# Tuning a nanobody against SUMO, mutation by mutation

The target is small ubiquitin-related modifier (SUMO), a protein that eukaryotic cells attach to other proteins to regulate them. The site is an exposed β-strand edge and the hydrophobic groove between it and a helix, bordered by basic side chains. All structures and binding outcomes here are computed, and none has been measured.

Target sequence: MGDDDSAVNNNGSSPVNNQGEHIQVKVRSPDGAEVFFKIKRKTKLEKLMEVYCNRLGQSMEAVRFLYDGDRIHGDNTPEQLGIEDGDVIDAMVQQTGGSF

Starting nanobody: QVQLQESGGGLVQAGGSLRLSCTTSGFTSNNYDGSWFRQAPGEEREFVGAIDWDGSLMYYADSVKGRFTISRDNAKNTFYLQMNSLKTEDTAVYYCAATTRRGRMSGGEEGYDYWGQGTQVTVSS

Folding the sequences together gives this model.
């Protein structure tokens, strides 16, 4: 019984594993700026990371993403990392990369 | 040819709700990301939010978080903007936009290749 998606079936046969399984995640830069995402718990974080980097005009190699101090990789999902609704991912922009 | 058409705009009182629809045609599949932008009189067009092709990721401007929700129904070739707790500052022309380019779902207008003509939303006090 993770999130309150549909763990309790009031009618006994209603699957509710749908859009309501999104969690809210904030990505925070060192200067405190935050970007707001909703993502399904089983979705690879690569897409979120790409969107954040594109917003900054940075390549994926120029930004490191951390959850609870540990580096996130694009193949990870919120479910695998135990990311919960309202949690924060920290983004570390390296400023040293060139375009490739 | 790809076309996007907004509908559902209108006049609503502050605190109310409104749902906009963006109906798409001409895409060969539902493999496109969708977005909403808005433009108030005298202002630059601003990003409202975006949703990826399968609805697994949404991304919102800070000014609308918690009040607006983007969703999509690929069987109907439509994505939506549900606007709740509307404020007078939400008054604007709302545009839907879309892109098929991978990795381009972003808050910038240049990330989107196809645009609707806009629908007026007016929030009265």
């Amino acid at each position: 019984m993770g999130d309150d998606d549909s763990a309790v079936n009031n009618n006994g046969s209603s699957p509710v594993n749908n859009q309501g399984e999104h969690i809210q995640v904030k990505v925070r830069s060192p200067d405190g700026a935050e970007v707001f995402f909703k993502i399904k718990r089983k979705t690879k974080l690569e897409k979120l990371m790409e969107v954040y980097c594109n917003r900054l005009g940075q390549s994926m190699e120029a930004v490191r993403f951390l959850y609870d101090g540990d580096r996130i990789h694009g193949d990870n999902t919120p479910e695998q990392l135990g990311i919960e609704d309202g949690d924060v991912i920290d983004a570390m922009v390296q400023q040293t990369g060139g375009s490739f | 040819q790809v076309q996007l058409q907004e509908s559902g705009g209108g006049l609503v009182q502050a605190g109310g709700s409104l749902r906009l629809s963006c109906t798409t045609s001409g895409f060969t599949s539902n493999n496109y990301d969708g977005s909403w932008f808005r433009q108030a009189p005298g202002e630059e067009r601003e990003f409202v939010g975006a949703i990826d092709w399968d609805g697994s990721l949404m991304y919102y401007a800070d000014s609308v978080k918690g009040r607006f929700t983007i969703s999509r129904d690929n069987a109907k070739n439509t994505f939506y903007l549900q606007m709740n707790s509307l404020k007078t500052e939400d008054t604007a022309v709302y545009y839907c936009a879309a892109t098929t380019r991978r990795g381009r779902m972003s808050g910038g207008e240049e990330g989107y290749d196809y645009w609707g003509q806009g629908t007026q939303v007016t929030v009265s006090s």

Numbering runs sequentially along each chain and follows no antibody scheme.

In the starting model, the nanobody's CDR2 and adjoining framework lie alongside the target strand. Binder Ser56, Met58 and Tyr60 form backbone hydrogen bonds with target Lys40, Lys38 and Phe36, respectively. Between them, binder Leu57 sits among target Phe37, Ile39, Lys47, Leu48 and Val51, while binder Tyr59 meets target Val35, Phe37, Val51 and Arg55. CDR3 reaches the target helix at Val51 and Asn54.

Each trial is made from the best design so far, the parent, and compared with it.

## Trial 1: Ser56Lys/Tyr59Phe/Gly103Ser

Predicted affinity falls sharply with Ser56Lys/Tyr59Phe/Gly103Ser. The model cannot place the variant reliably, so any explanation rests on the parent's contacts. Phenylalanine lacks the hydroxyl with which Tyr59 can hydrogen-bond to target Arg55, and lysine brings positive charge beside target Lys40. Serine might also disturb the backbone bond from Gly103 to target Asn54.

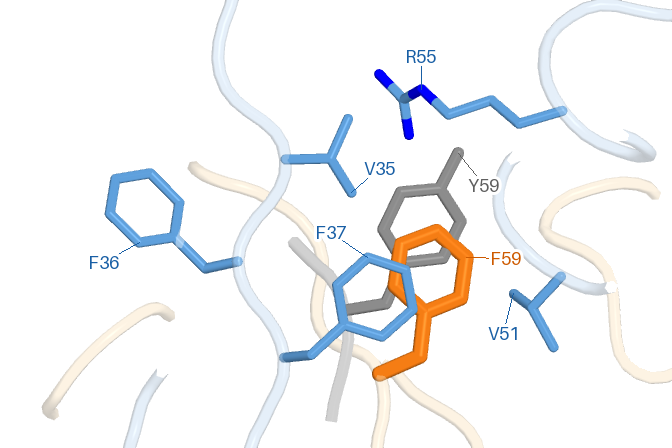
Tyr59Phe beside target Val35, Phe37, Val51 and Arg55, with the old side chain gray, the new one orange and target residues blue. Here and below, any dashes link polar atoms that lie close in one sampled model; the text goes by what most predictions agree on, which may be fewer bonds.

## Trial 2: Ser56Val/Arg104Gly/Ser106Met

The Ser56Val/Arg104Gly/Ser106Met variant is far less likely to bind, by the model, and has no dependable pose. In the parent, Ser56 rests against target Lys40 and Thr43, whereas the two CDR3 residues only graze target Asn54. A branched valine may fit poorly at the end of the paired strand, though its effect is not isolated.

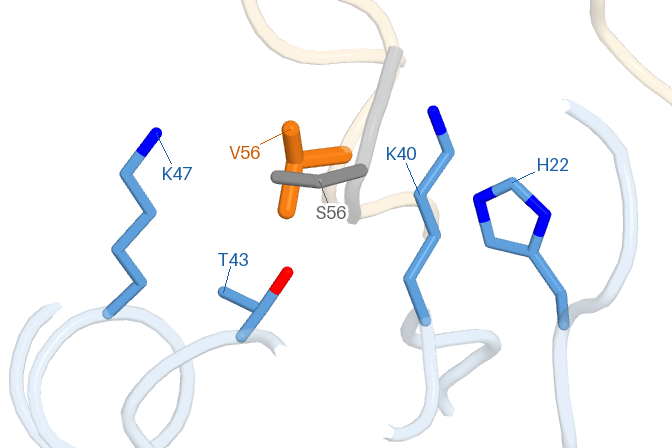
Ser56Val near target His22, Lys40, Thr43 and Lys47.

## Trial 3: Leu57Tyr

Leu57Tyr alone brings a large fall in predicted affinity. Leucine occupies the groove between target Phe37 and Ile39 on the strand and Leu48 and Val51 on the helix. No convincing complex emerges with tyrosine, whose long, rigid, polar-tipped ring is probably too much for that space.

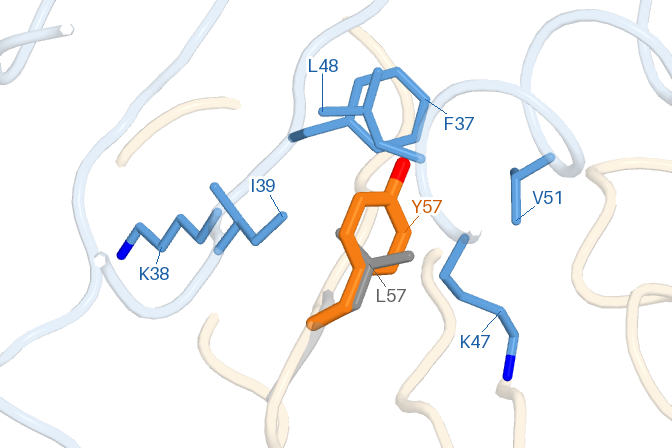
Leu57Tyr, overlaid on the parent's pose, among target Phe37, Ile39, Leu48 and Val51.

## Trial 4: Ser56Thr/Ser106Val/Gly107Leu

By the model, Ser56Thr/Ser106Val/Gly107Leu makes binding much less likely and leaves the pose uncertain. Threonine adds a methyl group where Ser56 meets target Lys40 and Thr43. Binder Ser106 and Gly107 have little or no target contact in the parent, so any harm from replacing them may come through the shape of CDR3.

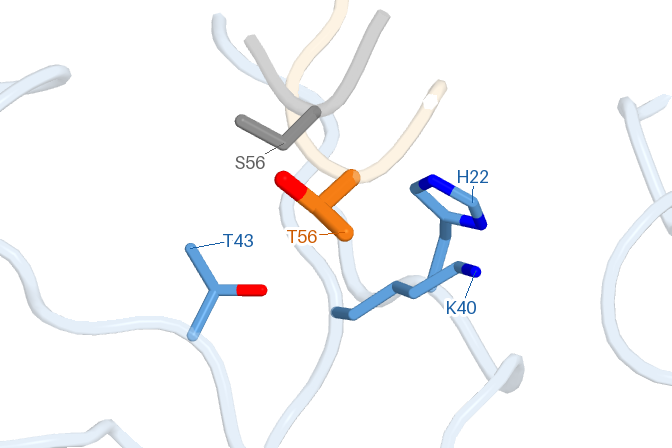
Ser56Thr with target His22, Lys40 and Thr43.

## Trial 5: Ser56Val/Met105Arg/Gly108Ile

Predicted affinity drops steeply for Ser56Val/Met105Arg/Gly108Ile, with no trustworthy pose to inspect. Besides putting valine next to target Lys40, this swaps the methionine lying on target Val51 for a cation near a basic surface. It also replaces a flexible glycine that has no lasting target contact. Any of these could contribute.

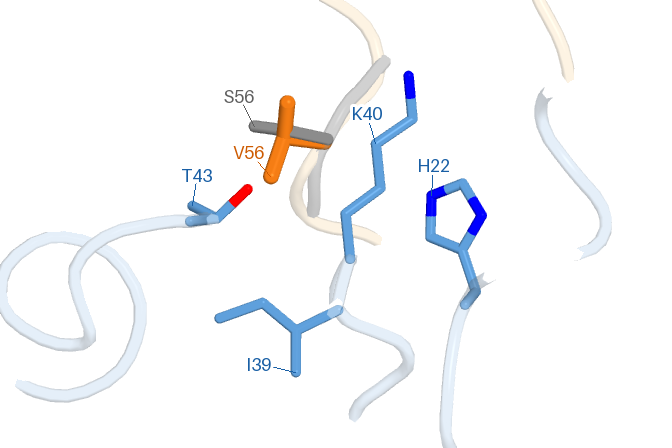
Ser56Val, placed on the parent's pose, near target His22, Ile39, Lys40 and Thr43.

## Trial 6: Leu57Asn

With Leu57Asn, the nanobody is far less likely to bind, by the model, and its placement becomes unreliable. Asparagine is close to leucine in size, but its amide would have to shed water to sit by target Ile39 and Leu48. Together with the tyrosine result, this suggests that the groove selects for both shape and hydrophobicity.

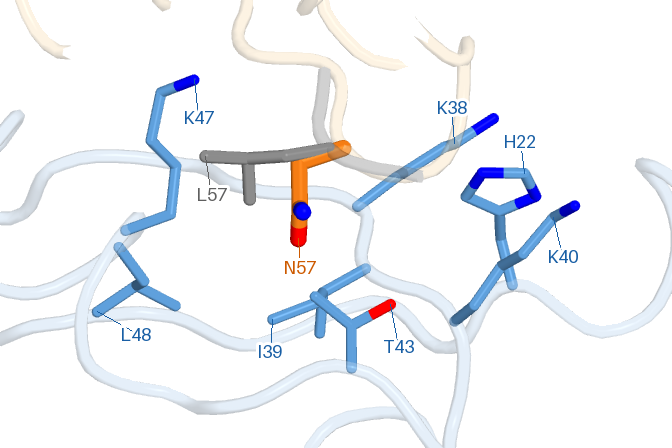
Leu57Asn, superimposed on the parent's pose, beside target Ile39, Thr43, Lys47 and Leu48.

## Trial 7: Ser56Tyr/Met58Thr/Tyr59Lys

Ser56Tyr/Met58Thr/Tyr59Lys lowers predicted affinity greatly and gives no credible complex. A large ring replaces the small serine by target Lys40, and threonine shortens the side chain lying on target His22 and Lys38. Lysine trades aromatic packing for possible repulsion from target Arg55. The starting design remains the parent.

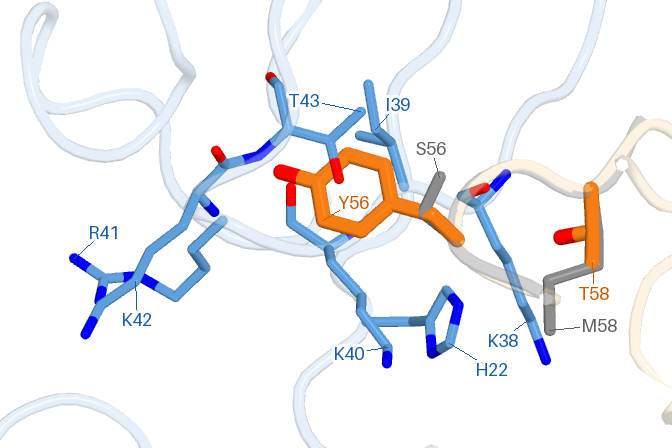
Ser56Tyr and Met58Thr, laid over the parent's pose, near target His22, Lys38, Lys40 and Thr43.

## Trial 8: Met58Gln/Tyr59Trp/Arg104Ser

Predicted affinity rises with Met58Gln/Tyr59Trp/Arg104Ser, and this variant becomes the parent. Gln58 keeps the backbone bond and packing with target Lys38 but gives up the contact with His22. Trp59 covers the same four target residues as tyrosine, without the hydrogen bond to Arg55.

Ser104 brushes target Lys47 where arginine brushed Asn54, and binder Asp52 and Met105 now also lean on Lys47. The broader indole may fill the groove better, and losing an arginine may ease charge repulsion, but no single mutation can take the credit.

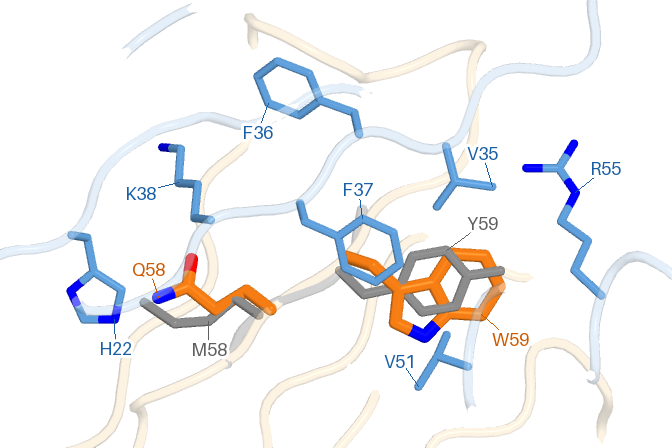
Tyr59Trp and Met58Gln with target His22, Val35, Phe37, Lys38, Val51 and Arg55.

## Trial 9: Ser56Asp/Leu57Asp/Gln58Asp

The model rates Ser56Asp/Leu57Asp/Gln58Asp as much less likely to bind and settles on no clear pose. Acidic residues might seem a natural match for target Lys38, Lys40 and Lys47. However, one of them replaces the leucine in the hydrophobic groove, where burying a carboxylate probably costs more than the surrounding charges return.

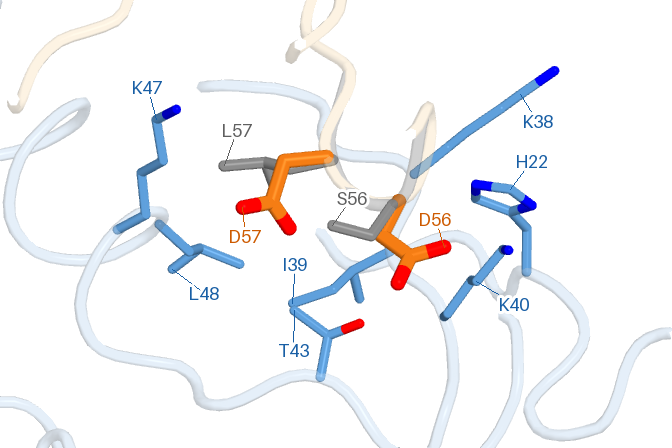
Leu57Asp and Ser56Asp, overlaid on the parent's pose, near target Lys38, Ile39, Lys40 and Lys47.

## Trial 10: Gly55Thr/Leu57Phe/Gln58Asn

A large fall in predicted affinity follows Gly55Thr/Leu57Phe/Gln58Asn, and the new contacts cannot be read reliably. The Gly55 backbone hydrogen-bonds to target His22, perhaps in a conformation that threonine adopts poorly. Phenylalanine is hydrophobic but may crowd the groove, and asparagine has less reach along target Lys38.

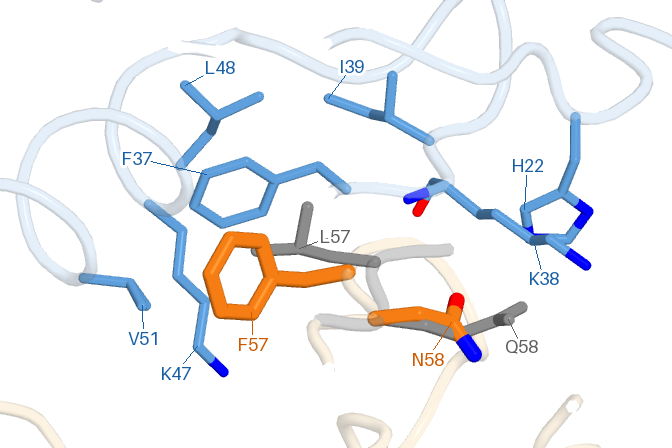
Leu57Phe and Gln58Asn, set on the parent's pose, with target His22, Phe37, Lys38 and Ile39.

## Trial 11: Ser56Thr

On its own, Ser56Thr leaves the design far less likely to bind, by the model. Yet threonine keeps the backbone bond to target Lys40 and the packing against Lys40 and Thr43, and adds a backbone bond to target His22. Elsewhere, binder Met105 loses touch with target Lys47. These contacts do not explain so large a penalty.

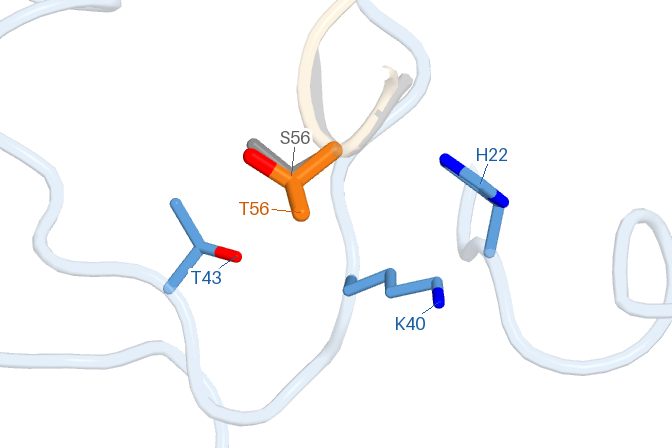
Ser56Thr beside target His22, Lys40 and Thr43.

## Trial 12: Asp33Gln

Asp33Gln, in CDR1, sends predicted affinity down sharply. The parent's aspartate forms a salt bridge with target Lys47, whereas neutral glutamine makes no lasting contact. The pose shifts, and binder Asp52 and Met105 come away from that lysine. Binder Asp54 forms a salt bridge to it instead, which apparently cannot make up for the original arrangement.

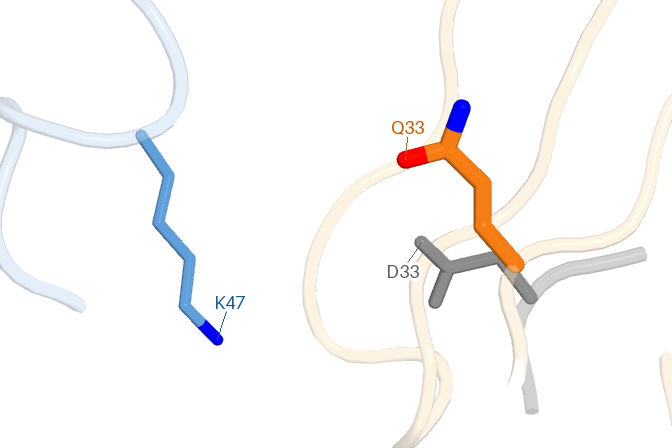
Asp33Gln and target Lys47.

## Trial 13: Asp52Asn/Gly55Pro/Ser104Tyr

Binding is much less likely with Asp52Asn/Gly55Pro/Ser104Tyr, by the model, and the pose is unresolved. Asparagine removes a negative charge beside target Lys47, while tyrosine adds bulk near the same lysine. Proline restricts the backbone and removes its amide hydrogen where Gly55 bonds to target His22. Each is a plausible cause.

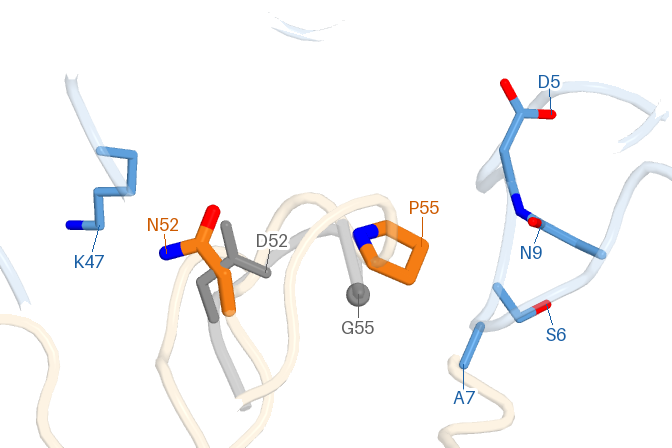
Gly55Pro and Asp52Asn with target Asp5, Ser6, Ala7, Asn9 and Lys47.

## Trial 14: Leu57Phe/Gly103Leu/Met105Asp

Predicted affinity falls a long way with Leu57Phe/Gly103Leu/Met105Asp, and no reliable complex forms in the model. A ring again replaces leucine in the groove, which makes crowding a reasonable suspicion. But the variant also enlarges a glycine that skims target Asn54 and puts a charge where Met105 lies against target Lys47 and Val51.

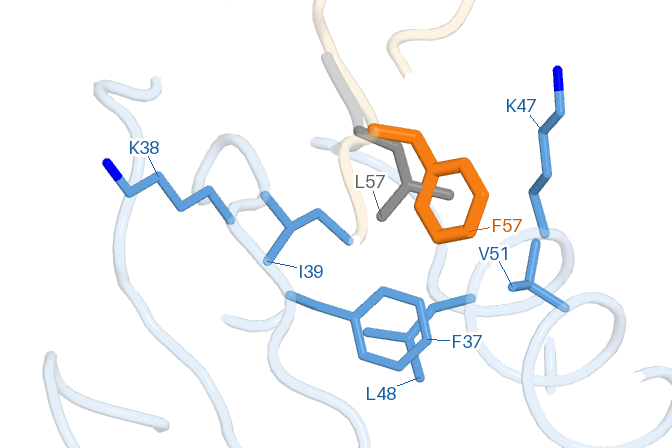
Leu57Phe, superimposed on the parent's pose, among target Phe37, Ile39, Leu48 and Val51.

## Trial 15: Met105Gly

Met105Gly makes the nanobody more likely to bind, by the model, and is carried forward. Methionine's contacts with target Lys47 and Val51 disappear, and glycine makes no steady ones of its own. Meanwhile, Phe47 in the binder's framework comes to rest on target Arg55. A smaller, more flexible CDR3 may let the framework settle against the helix.

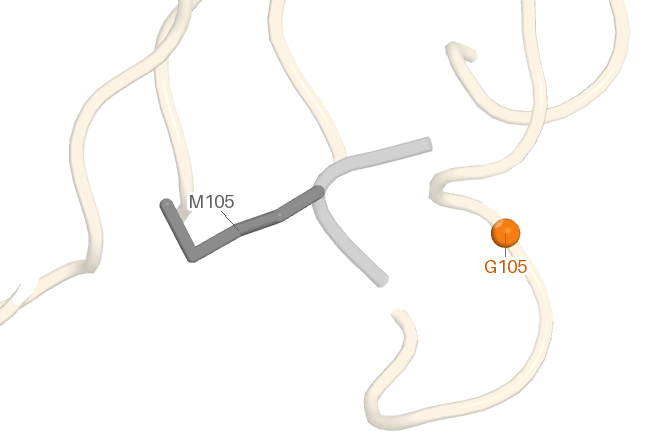
Met105Gly, with the previous binder laid onto the new pose and no target residue near enough to draw.

## Trial 16: Asp52Tyr

With Asp52Tyr, predicted affinity falls steeply. Tyrosine presses against target Lys47, which the aspartate only grazes in this parent. However, binder Asp33 loses its salt bridge to that lysine, with binder Asp54 taking over, and Ser56 no longer packs against target Lys40. The same exchange of partners occurs in trial 12, suggesting that it matters which aspartate holds the lysine.

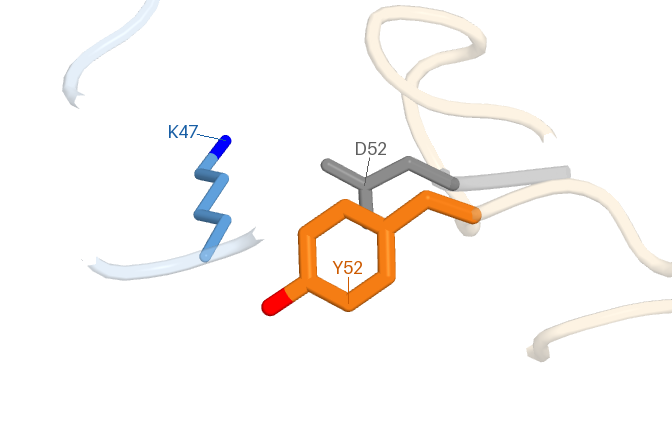
Asp52Tyr beside target Lys47.

## The resulting design and what SUMO wants

The best design comes from trial 15 and carries Met58Gln/Tyr59Trp/Arg104Ser/Met105Gly. By the model it is far more likely to bind than the starting nanobody, although confidence in its interface is only moderate.

Final nanobody: QVQLQESGGGLVQAGGSLRLSCTTSGFTSNNYDGSWFRQAPGEEREFVGAIDWDGSLQWYADSVKGRFTISRDNAKNTFYLQMNSLKTEDTAVYYCAATTRRGSGSGGEEGYDYWGQGTQVTVSS

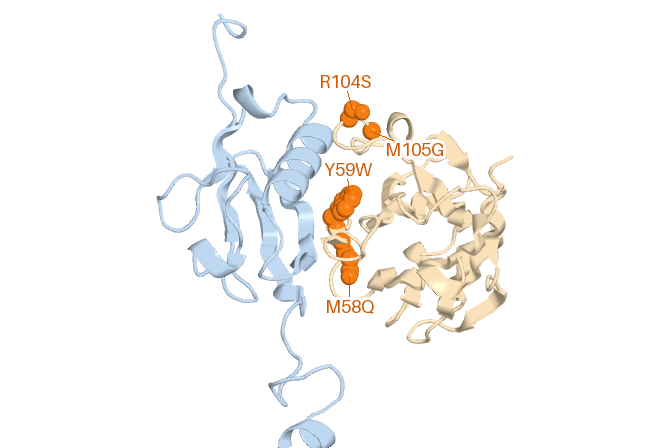
The whole final complex, with the target pale blue, the binder pale orange and side chains that differ from the start as orange spheres.

The predictions favor a binder that pairs with SUMO's strand, using the backbone of positions 56, 58 and 60 against target Lys40, Lys38 and Phe36. Leucine suits the groove at binder position 57, where both tyrosine and asparagine fare badly, and serine is preferred at 56 even over threonine. Tryptophan at 59, on target Phe37 and Val51, is favored as part of a set with Gln58 and Ser104. Gly55 is worth keeping, though its replacements are tested only in combinations.

Along the helix, the predictions favor a salt bridge from binder Asp33 to target Lys47, and glycine over methionine at 105, with binder Phe47 against target Arg55. They argue against rings or polar groups at 57, added bulk at 52 or 56, and a run of acidic residues that sacrifices the groove's hydrophobic contact.